Q: The target is a DUF7736 domain-containing protein from Lactococcus lactis.

Target sequence: MTKIANNKLITKRDLAILTAYTGYMFGEFLDFHEYSEELLGHRIFTNEYKNIELTKKLHKCSKQDFLELHEKLIQEAEK

Starting nanobody, numbered sequentially along its chain: QVQLQESGGGSVQPGGSLTLSCAASGYTSPPTRSGWFRQAPGKENEGVAAIVAFNGRTTYADSVKGRFTISRDNAKDTVYLRMNSLKPEDTAIYYCASRYLDEDEDEVKRYWGQGTQVTVSS

Predicted complex (target, then binder):
């Protein structure tokens, strides 16, 4: 029986990390938006998300957070 | 290369107060996020408080809400943790951490201090 299905393992920030890294919406836009502004260090207006260069930057900048999240999930699945 | 140096740790009685400081040095832009973590004997590292630089948003662990306050002095590139109503369970090594965006490489770099001991005992 795997612990991956336990919703306690995945936080709103974790979903935001997945969204920023993959480009697919995993959780709420507001959580993703807040993570993105924190990650880049400045305000982002909603219409800027249509710009693929912003999406590419979010992908690159979120990589370390994504790798740490992936390791966390693998470790929990192996319990 | 950014270096973080904590100060302000020490021993206090329960109910006491301490203020930790984290001074950053190095040639860089301001951090995007700064925070405090702690590790007590036999426990995993725990996030205590964080502050987002551009808008000042703060977050706290439930165990410290209402007792601890994180703040930042941008002019001095220093982050503070004011700790009030200290309890024995707050005893830990406290670490400062900051995240910096490298715009040239689109990379978030994370730096840690060496830690400062806080001991709360009778």
């Amino acid at each position: 029986m795997t612990k991956i299905a336990n919703n306690k393992l995945i936080t709103k920030r974790d979903l935001a990390i997945l969204t920023a890294y993959t480009g697919y919406m995993f959780g709420e836009f507001l959580d993703f938006h807040e993570y993105s502004e924190e990650l880049l260090g400045h305000r982002i207006f909603t219409n800027e998300y249509k710009n693929i260069e912003l999406t590419k930057k979010l992908h690159k900048c979120s990589k370390q957070d994504f790798l740490e999240l992936h390791e966390k999930l693998i470790q929990e699945a192996e319990k | 290369q950014v270096q973080l140096q904590e100060s302000g740790g020490g021993s206090v009685q329960p109910g006491g107060s301490l203020t930790l400081s984290c001074a950053a040095s190095g040639y860089t832009s301001p951090p995007t996020r700064s925070g405090w973590f702690r590790q007590a004997p036999g426990k995993e590292n725990e996030g205590v408080a964080a502050i987002v630089a551009f808008n000042g948003r703060t977050t706290y662990a439930d165990s410290v809400k209402g007792r601890f306050t994180i703040s930042r002095d941008n002019a001095k590139d220093t982050v503070y943790l004011r700790m009030n109503s200290l309890k024995p369970e707050d005893t830990a090594i406290y670490y400062c951490a900051s995240r910096y965006l490298d715009e040239d490489e689109d990379e978030v770099k994370r730096y840690w201090g060496q830690g400062t001991q806080v001991t709360v005992s009778s």

All structures and binding effects discussed here are predictions, and none has been measured.

What happens in the first trial, with F54L in the binder's CDR2?

A: Computed binding stays about level. The phenylalanine lies against target E37, G41, H42 and R43. The smaller leucine covers most of that patch but no longer reaches R43, and binder T32 loses touch with target G41. An aromatic ring seems dispensable here. The starting design remains the parent sequence, which changes only when a trial improves on it.

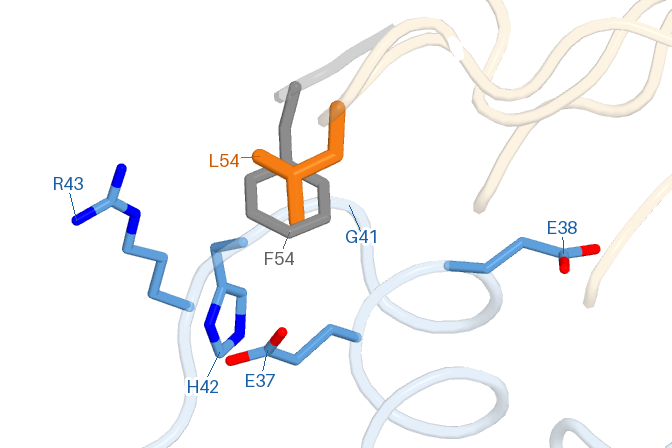
F54L is shown with the old side chain in gray, the new one in orange, and target E37, E38, G41, H42 and R43 in blue. Dashes in these pictures mark polar contacts in a single prediction; the text goes by what most predictions agree on, which may be fewer bonds.

Q: What about R99Y+L101A+D106E in CDR3?

A: It comes out far behind in the prediction and is dropped. In the parent sequence, R99 forms a salt bridge with target D65, L101 rests against target L40, and D106 touches target K57 and K60. The variant cannot be placed reliably, so its contacts are unknown. Losing a charge pair and a hydrophobic contact together could explain the fall.

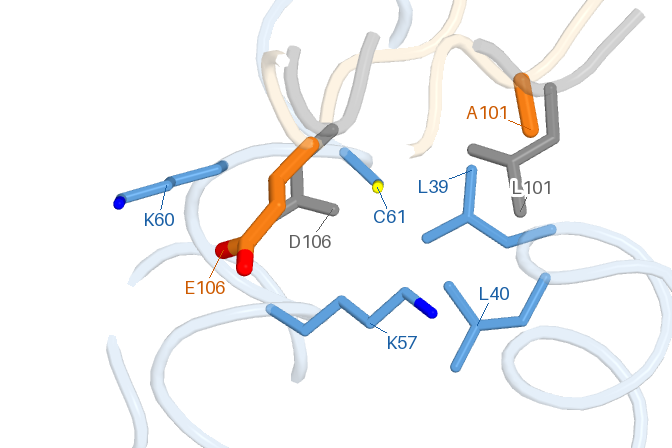
D106E and L101A are shown with target L39, L40, K57, K60 and C61.

Q: How does R57K in CDR2 fare?

A: The prediction is essentially unchanged. Arginine lies against target E34 and forms a salt bridge with it. Lysine, also positive, keeps the bridge without the close packing, which apparently adds little. The parent sequence keeps R57.

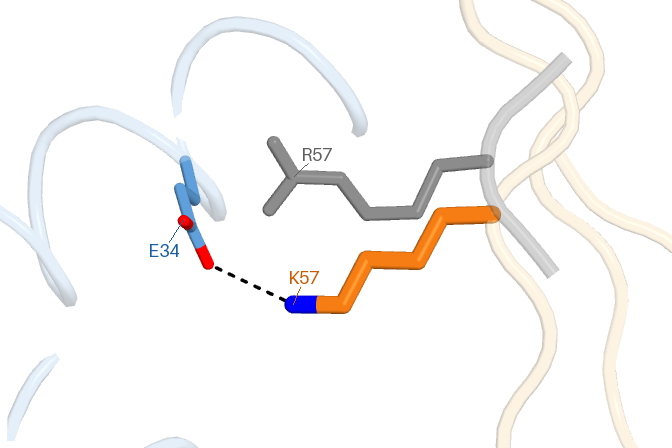
R57K is shown beside target E34.

Q: And F54L+D106E?

A: This trial roughly ties with the parent sequence, so neither mutation is kept. Leucine again gives up target R43, and binder T32 leaves target G41. In CDR3, the longer E106 loses contact with target K57 but makes a salt bridge with K60. Since F54L alone is neutral, that exchange appears about even too.

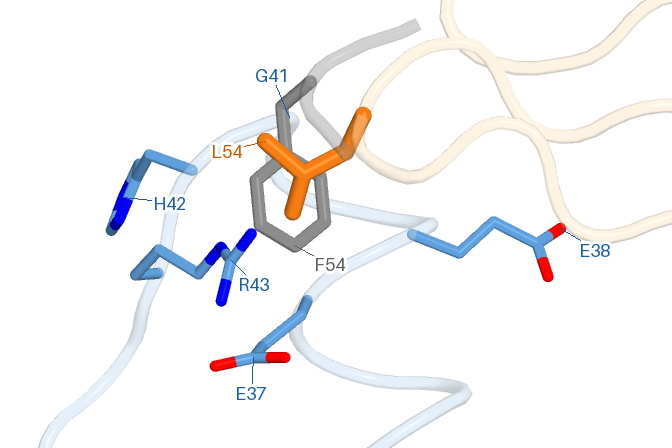
F54L is shown with target E37, E38, G41, H42 and R43.

Q: What does L101Y+R110P in CDR3 do?

A: Computed binding goes down sharply, and the pair is discarded. L101 normally meets target L40, while R110 pairs with target E68. No dependable complex emerges for the variant. Proline removes the charge and restricts the backbone, and tyrosine needs more room than leucine, so either could be responsible.

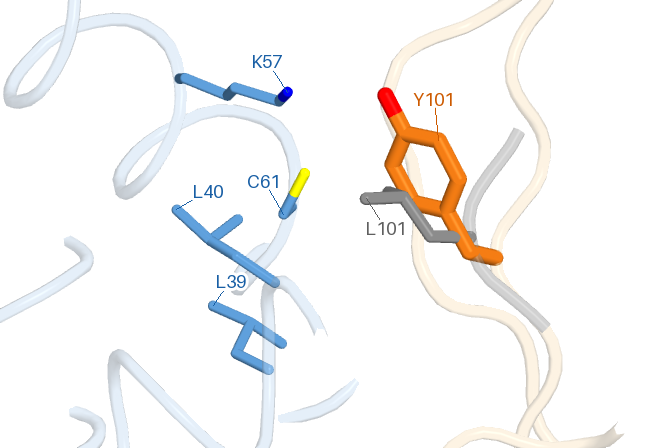
L101Y is shown with target L39, L40, K57 and C61.

Q: What about T32W in CDR1?

A: It falls far behind in the prediction, so T32 stays. The small threonine sits against G41 in a target loop. With tryptophan, the binder's placement becomes uncertain. A large, rigid ring may not fit so near the target's backbone.

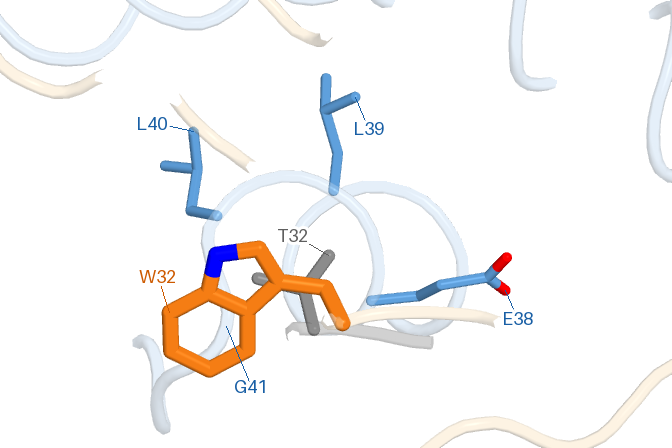
T32W is shown with target E38, L39, L40 and G41.

Q: How does R57A compare?

A: Computed binding holds about steady. Alanine loses both the packing and the salt bridge with target E34, and binder T32 slips away from target G41. Together with R57K, this suggests that the E34 pairing contributes little, as is common when water competes for charged groups. The parent sequence is unchanged.

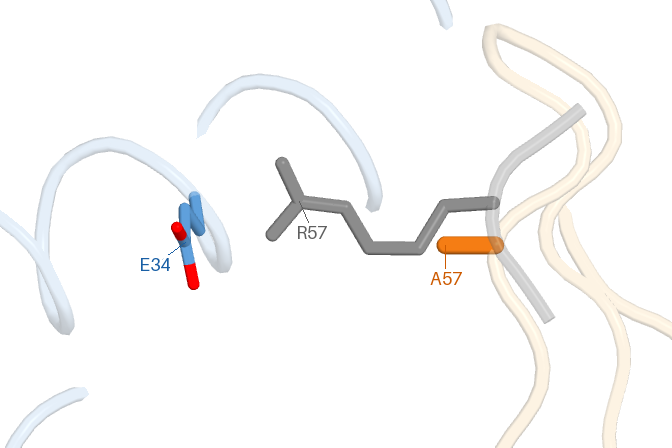
R57A is shown beside target E34.

Q: What comes of F54Y+E103I+D106V?

A: There is a large drop in computed binding, and nothing is carried forward. In the parent sequence, F54 covers the target patch around G41, E103 pairs with target K57, and D106 meets target K57 and K60. The variant has no trustworthy placement. Putting hydrophobic residues where acids face lysines is a plausible cause, though the tyrosine's effect cannot be separated.

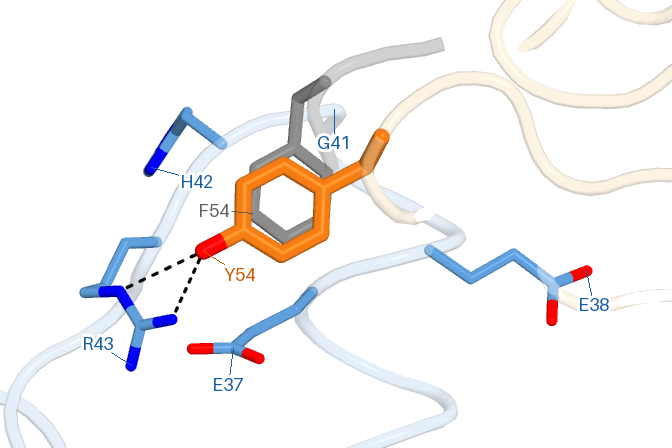
F54Y is shown with target E37, E38, G41, H42 and R43.

Q: And R33N+R99N+V108P, spanning CDR1 and CDR3?

A: The prediction puts it far behind, so the parent sequence stands. R33 and R99 form salt bridges with target E38 and D65 respectively, and V108 nestles against target L39 and C61. The new contacts are too uncertain to describe. Asparagines would relieve any repulsion from nearby target R13, but they cannot keep the bridges, and proline may distort the loop.

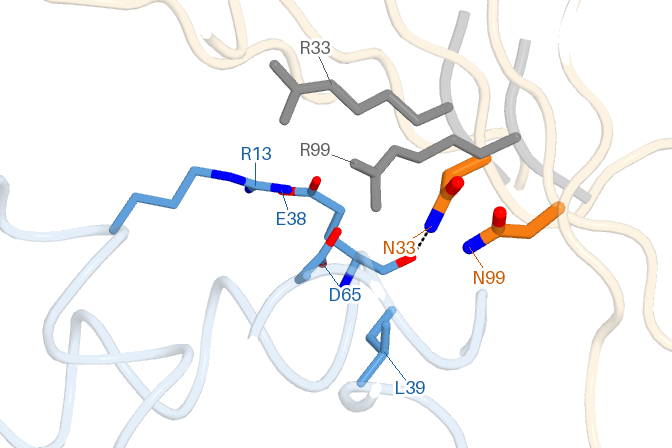
R33N and R99N are shown with target R13, E38, L39 and D65.

Q: What happens with T32R+F54R?

A: Computed binding goes down, and neither is kept. R32 extends beyond target G41 to E38 and L39, and hydrogen-bonds to the backbone of L39 and L40. R54 loses target E37 and puts a positive charge near target R43.

Elsewhere, binder R33, R99 and E107 gain contacts with target R13, E68 and K63 respectively. However, binder R57 and L101 stop resting against target E34 and L40, and binder E103 loses its bridge to target K57. Repulsion and these losses may outweigh the gains.

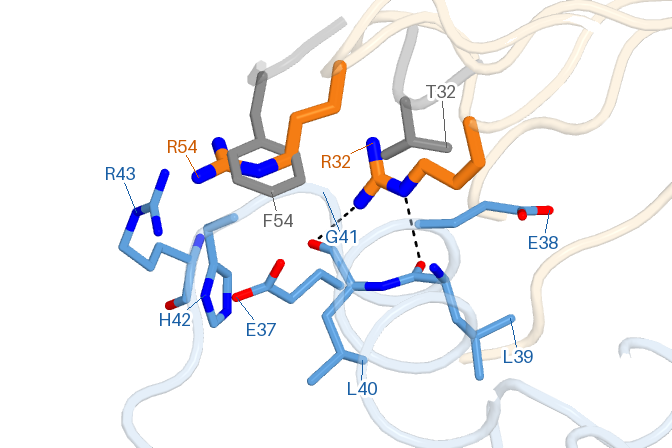
F54R and T32R are shown with target E37, E38, L39, L40, G41, H42 and R43.

Q: How about F54Y+R99K+K109Y?

A: This combination lands far behind in the prediction and is set aside. In the parent sequence, F54 lies on the target loop, R99 pairs with target D65, and K109 in CDR3 has no lasting target contact. The mutations preserve the ring at 54 and the charge at 99, yet no reliable binding arrangement appears. The contacts do not explain this loss.

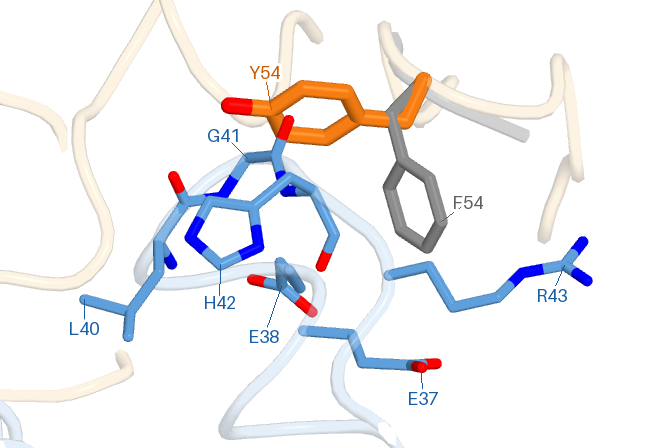
F54Y is shown with target E37, E38, L40, G41, H42 and R43, with the variant laid onto the earlier design's pose.

Q: What does F54Y+N55D+V108N give?

A: It comes out about even in the prediction and is not adopted. Y54 keeps the phenylalanine's contacts, and position 55 has no steady partner before or after. N108 gives up target C61 but stays against L39 and hydrogen-bonds to its backbone.

Binder R33 now leans on target R13 instead of E38, binder R99 gains a bridge to target E68, and binder L101 reaches target C61. Binder T32 loses target G41, and binder R57 loses its bridge to target E34. These shifts may cancel, and tyrosine at 54 is evidently tolerated in this combination.

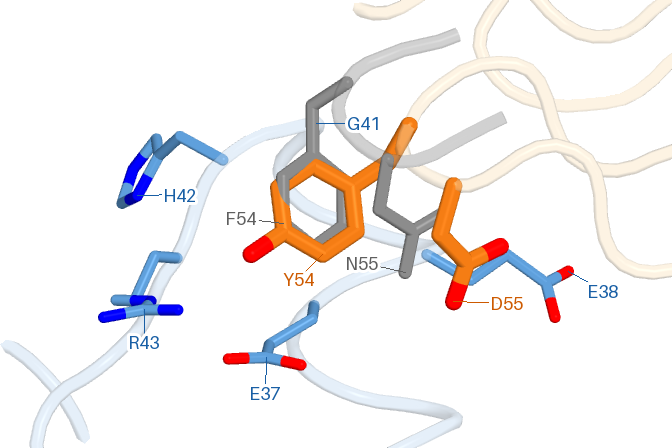
F54Y and N55D are shown with target E37, E38, G41, H42 and R43.

Q: What about R99S+D106E+R110A?

A: It comes out behind in the prediction and is dropped. Serine and alanine abandon the salt bridges to target D65 and E68, while E106 keeps touching target K57 and K60 and adds a bridge to K60. Because D106E appears neutral alongside F54L, losing one or both arginines is the likelier cause.

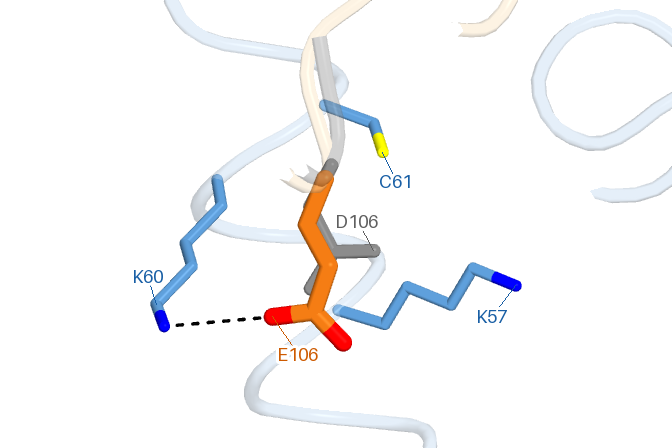
D106E is shown with target K57, K60 and C61.

Q: How does T32Q+E107L turn out?

A: Computed binding goes down, leaving the parent sequence in place. Q32 trades target G41 for L39, hydrogen-bonding to its backbone. In CDR3, E107 only grazes target C61, and leucine finds no stable partner. Binder L101 and D106 gain contact with C61, but binder V108 leaves target L39 and C61, and binder R33 no longer lies against target E38. The new hydrogen bond may come at the expense of more useful packing.

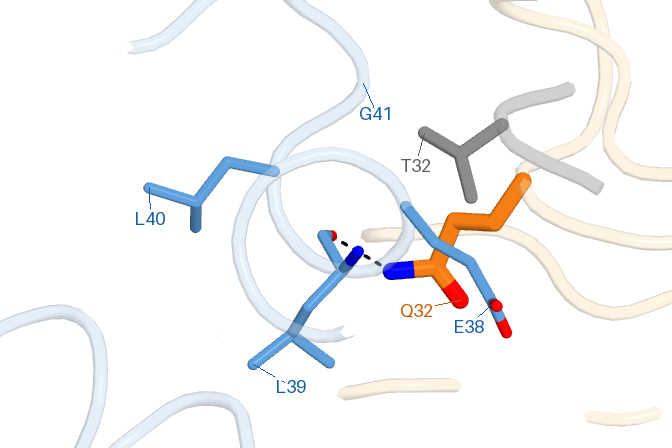
T32Q is shown with target E38, L39, L40 and G41.

Q: And P30K in CDR1?

A: It comes out ahead in the prediction and joins the parent sequence. Proline makes no lasting target contact, whereas lysine lies against target G41 and hydrogen-bonds to the backbone of L40 and G41. Backbone carbonyls are good partners for a lysine's amino group. The gain plausibly comes from reaching this loop without displacing other contacts, though freeing CDR1 from proline could also help.

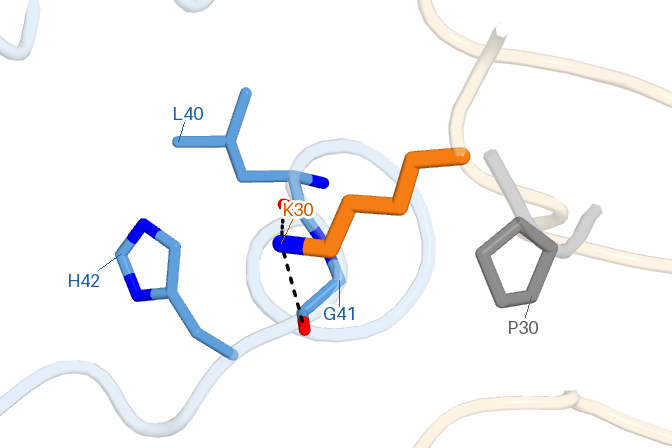
P30K is shown with target L40, G41 and H42, with the old binder laid onto the new pose.

Q: What does F54Y+V108T do on that background?

A: Computed binding goes down, so F54 and V108 stay. Tyrosine keeps the ring's contacts and adds a hydrogen bond to target E37. Threonine hydrogen-bonds to the backbone of target C61 but loses L39, while binder L101 gains contact with C61. The new bonds may not repay the cost of taking polar groups out of water, and losing L39, which N108 retains, may also matter. Neither mutation is isolated here.

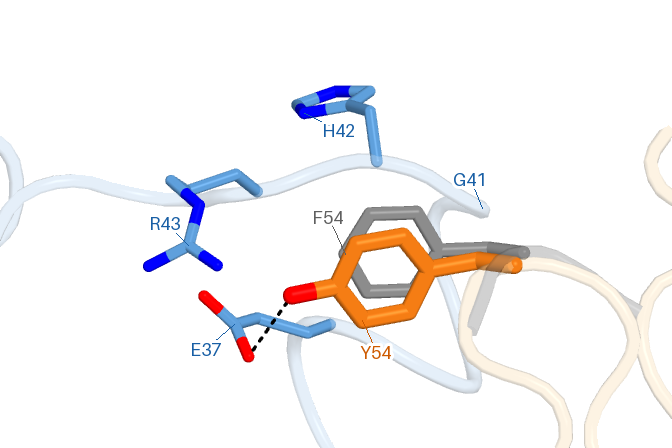
F54Y is shown with target E37, G41, H42 and R43.

Q: How does S29G+R33K+E105K fare?

A: Computed binding goes up, and all three enter the parent sequence. K33 keeps the packing and salt bridge with target E38. It no longer presses against target R13 as the arginine does, though the like charges remain close. Binder positions 29 in CDR1 and 105 in CDR3 have no steady target contact before or after. Loop flexibility or overall charge could contribute, but the contacts do not identify the source of the gain.

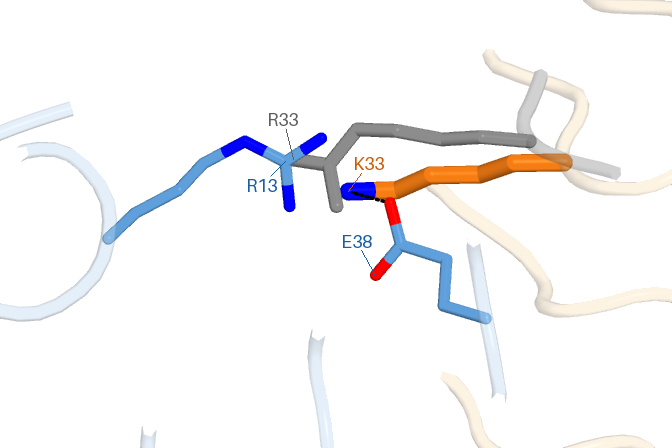
R33K is shown with target R13 and E38.

Q: What about K33R+R99K?

A: The pair comes out ahead in the prediction, and both are kept. The restored R33 holds target E38 and again touches target R13. K99 preserves the bridge to target D65, still near R13, and binder R57 gains packing against target E34. The charge pairs at 33 and 99 are unchanged, so the advantage may lie in finer geometry. R99K also appears in the heavy loss with F54Y+K109Y, which shows the risk of judging one mutation from a combination.

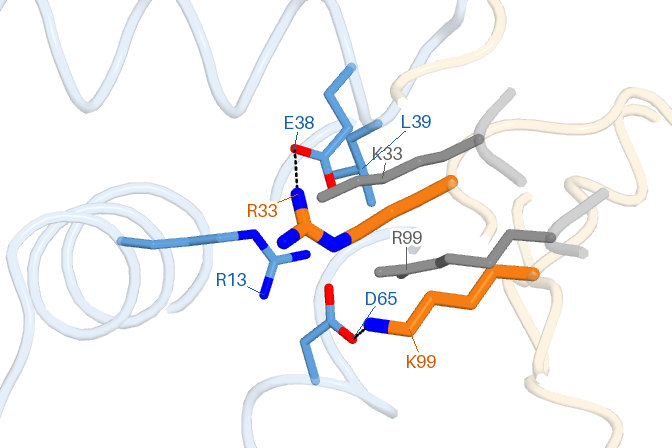
K33R and R99K are shown with target R13, E38, L39 and D65.

Q: Which design is best overall?

A: It is the starting nanobody with S29G+P30K+R99K+E105K: QVQLQESGGGSVQPGGSLTLSCAASGYTGKPTRSGWFRQAPGKENEGVAAIVAFNGRTTYADSVKGRFTISRDNAKDTVYLRMNSLKPEDTAIYYCASKYLDEDKDEVKRYWGQGTQVTVSS

It comes out far ahead of the start in the prediction, with moderate confidence in the modelled interface. That interface also has salt bridges from binder D106 to target K60 and from binder framework residue E44 to target K79, while binder E103 no longer pairs with target K57.

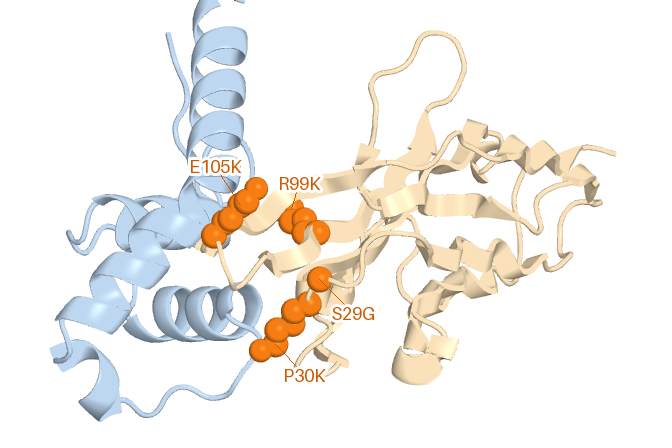
The whole final complex is shown with the target in pale blue, the binder in pale orange, and side chains that differ from the start as orange spheres.

Q: What does this target want from a binder?

A: The predictions favor positive side chains at binder positions 33, 99 and 110, facing target E38, D65 and E68, with arginine, lysine and arginine the best combination tried. Every trial removing any of these charges falls behind, although each includes other mutations. An acid at 106 suits target K60, while the charge at 57 seems optional.

They also favor lysine at 30 to reach the backbone of target L40 and G41, and moderately sized hydrophobic residues at 101 and 108 against target L39, L40 and C61. Phenylalanine or leucine serves at 54, and a small threonine at 32. Binder G29 and K105 belong to the best design without a clear interface role.

The predictions argue against larger residues at 32 and, less directly, against prolines at 108 or 110, a positive charge at 54 beside target R43, and hydrophobic replacements for the acids at 103 and 106. Extra hydrogen bonds bring no predicted gain in these trials when existing packing is lost along the way.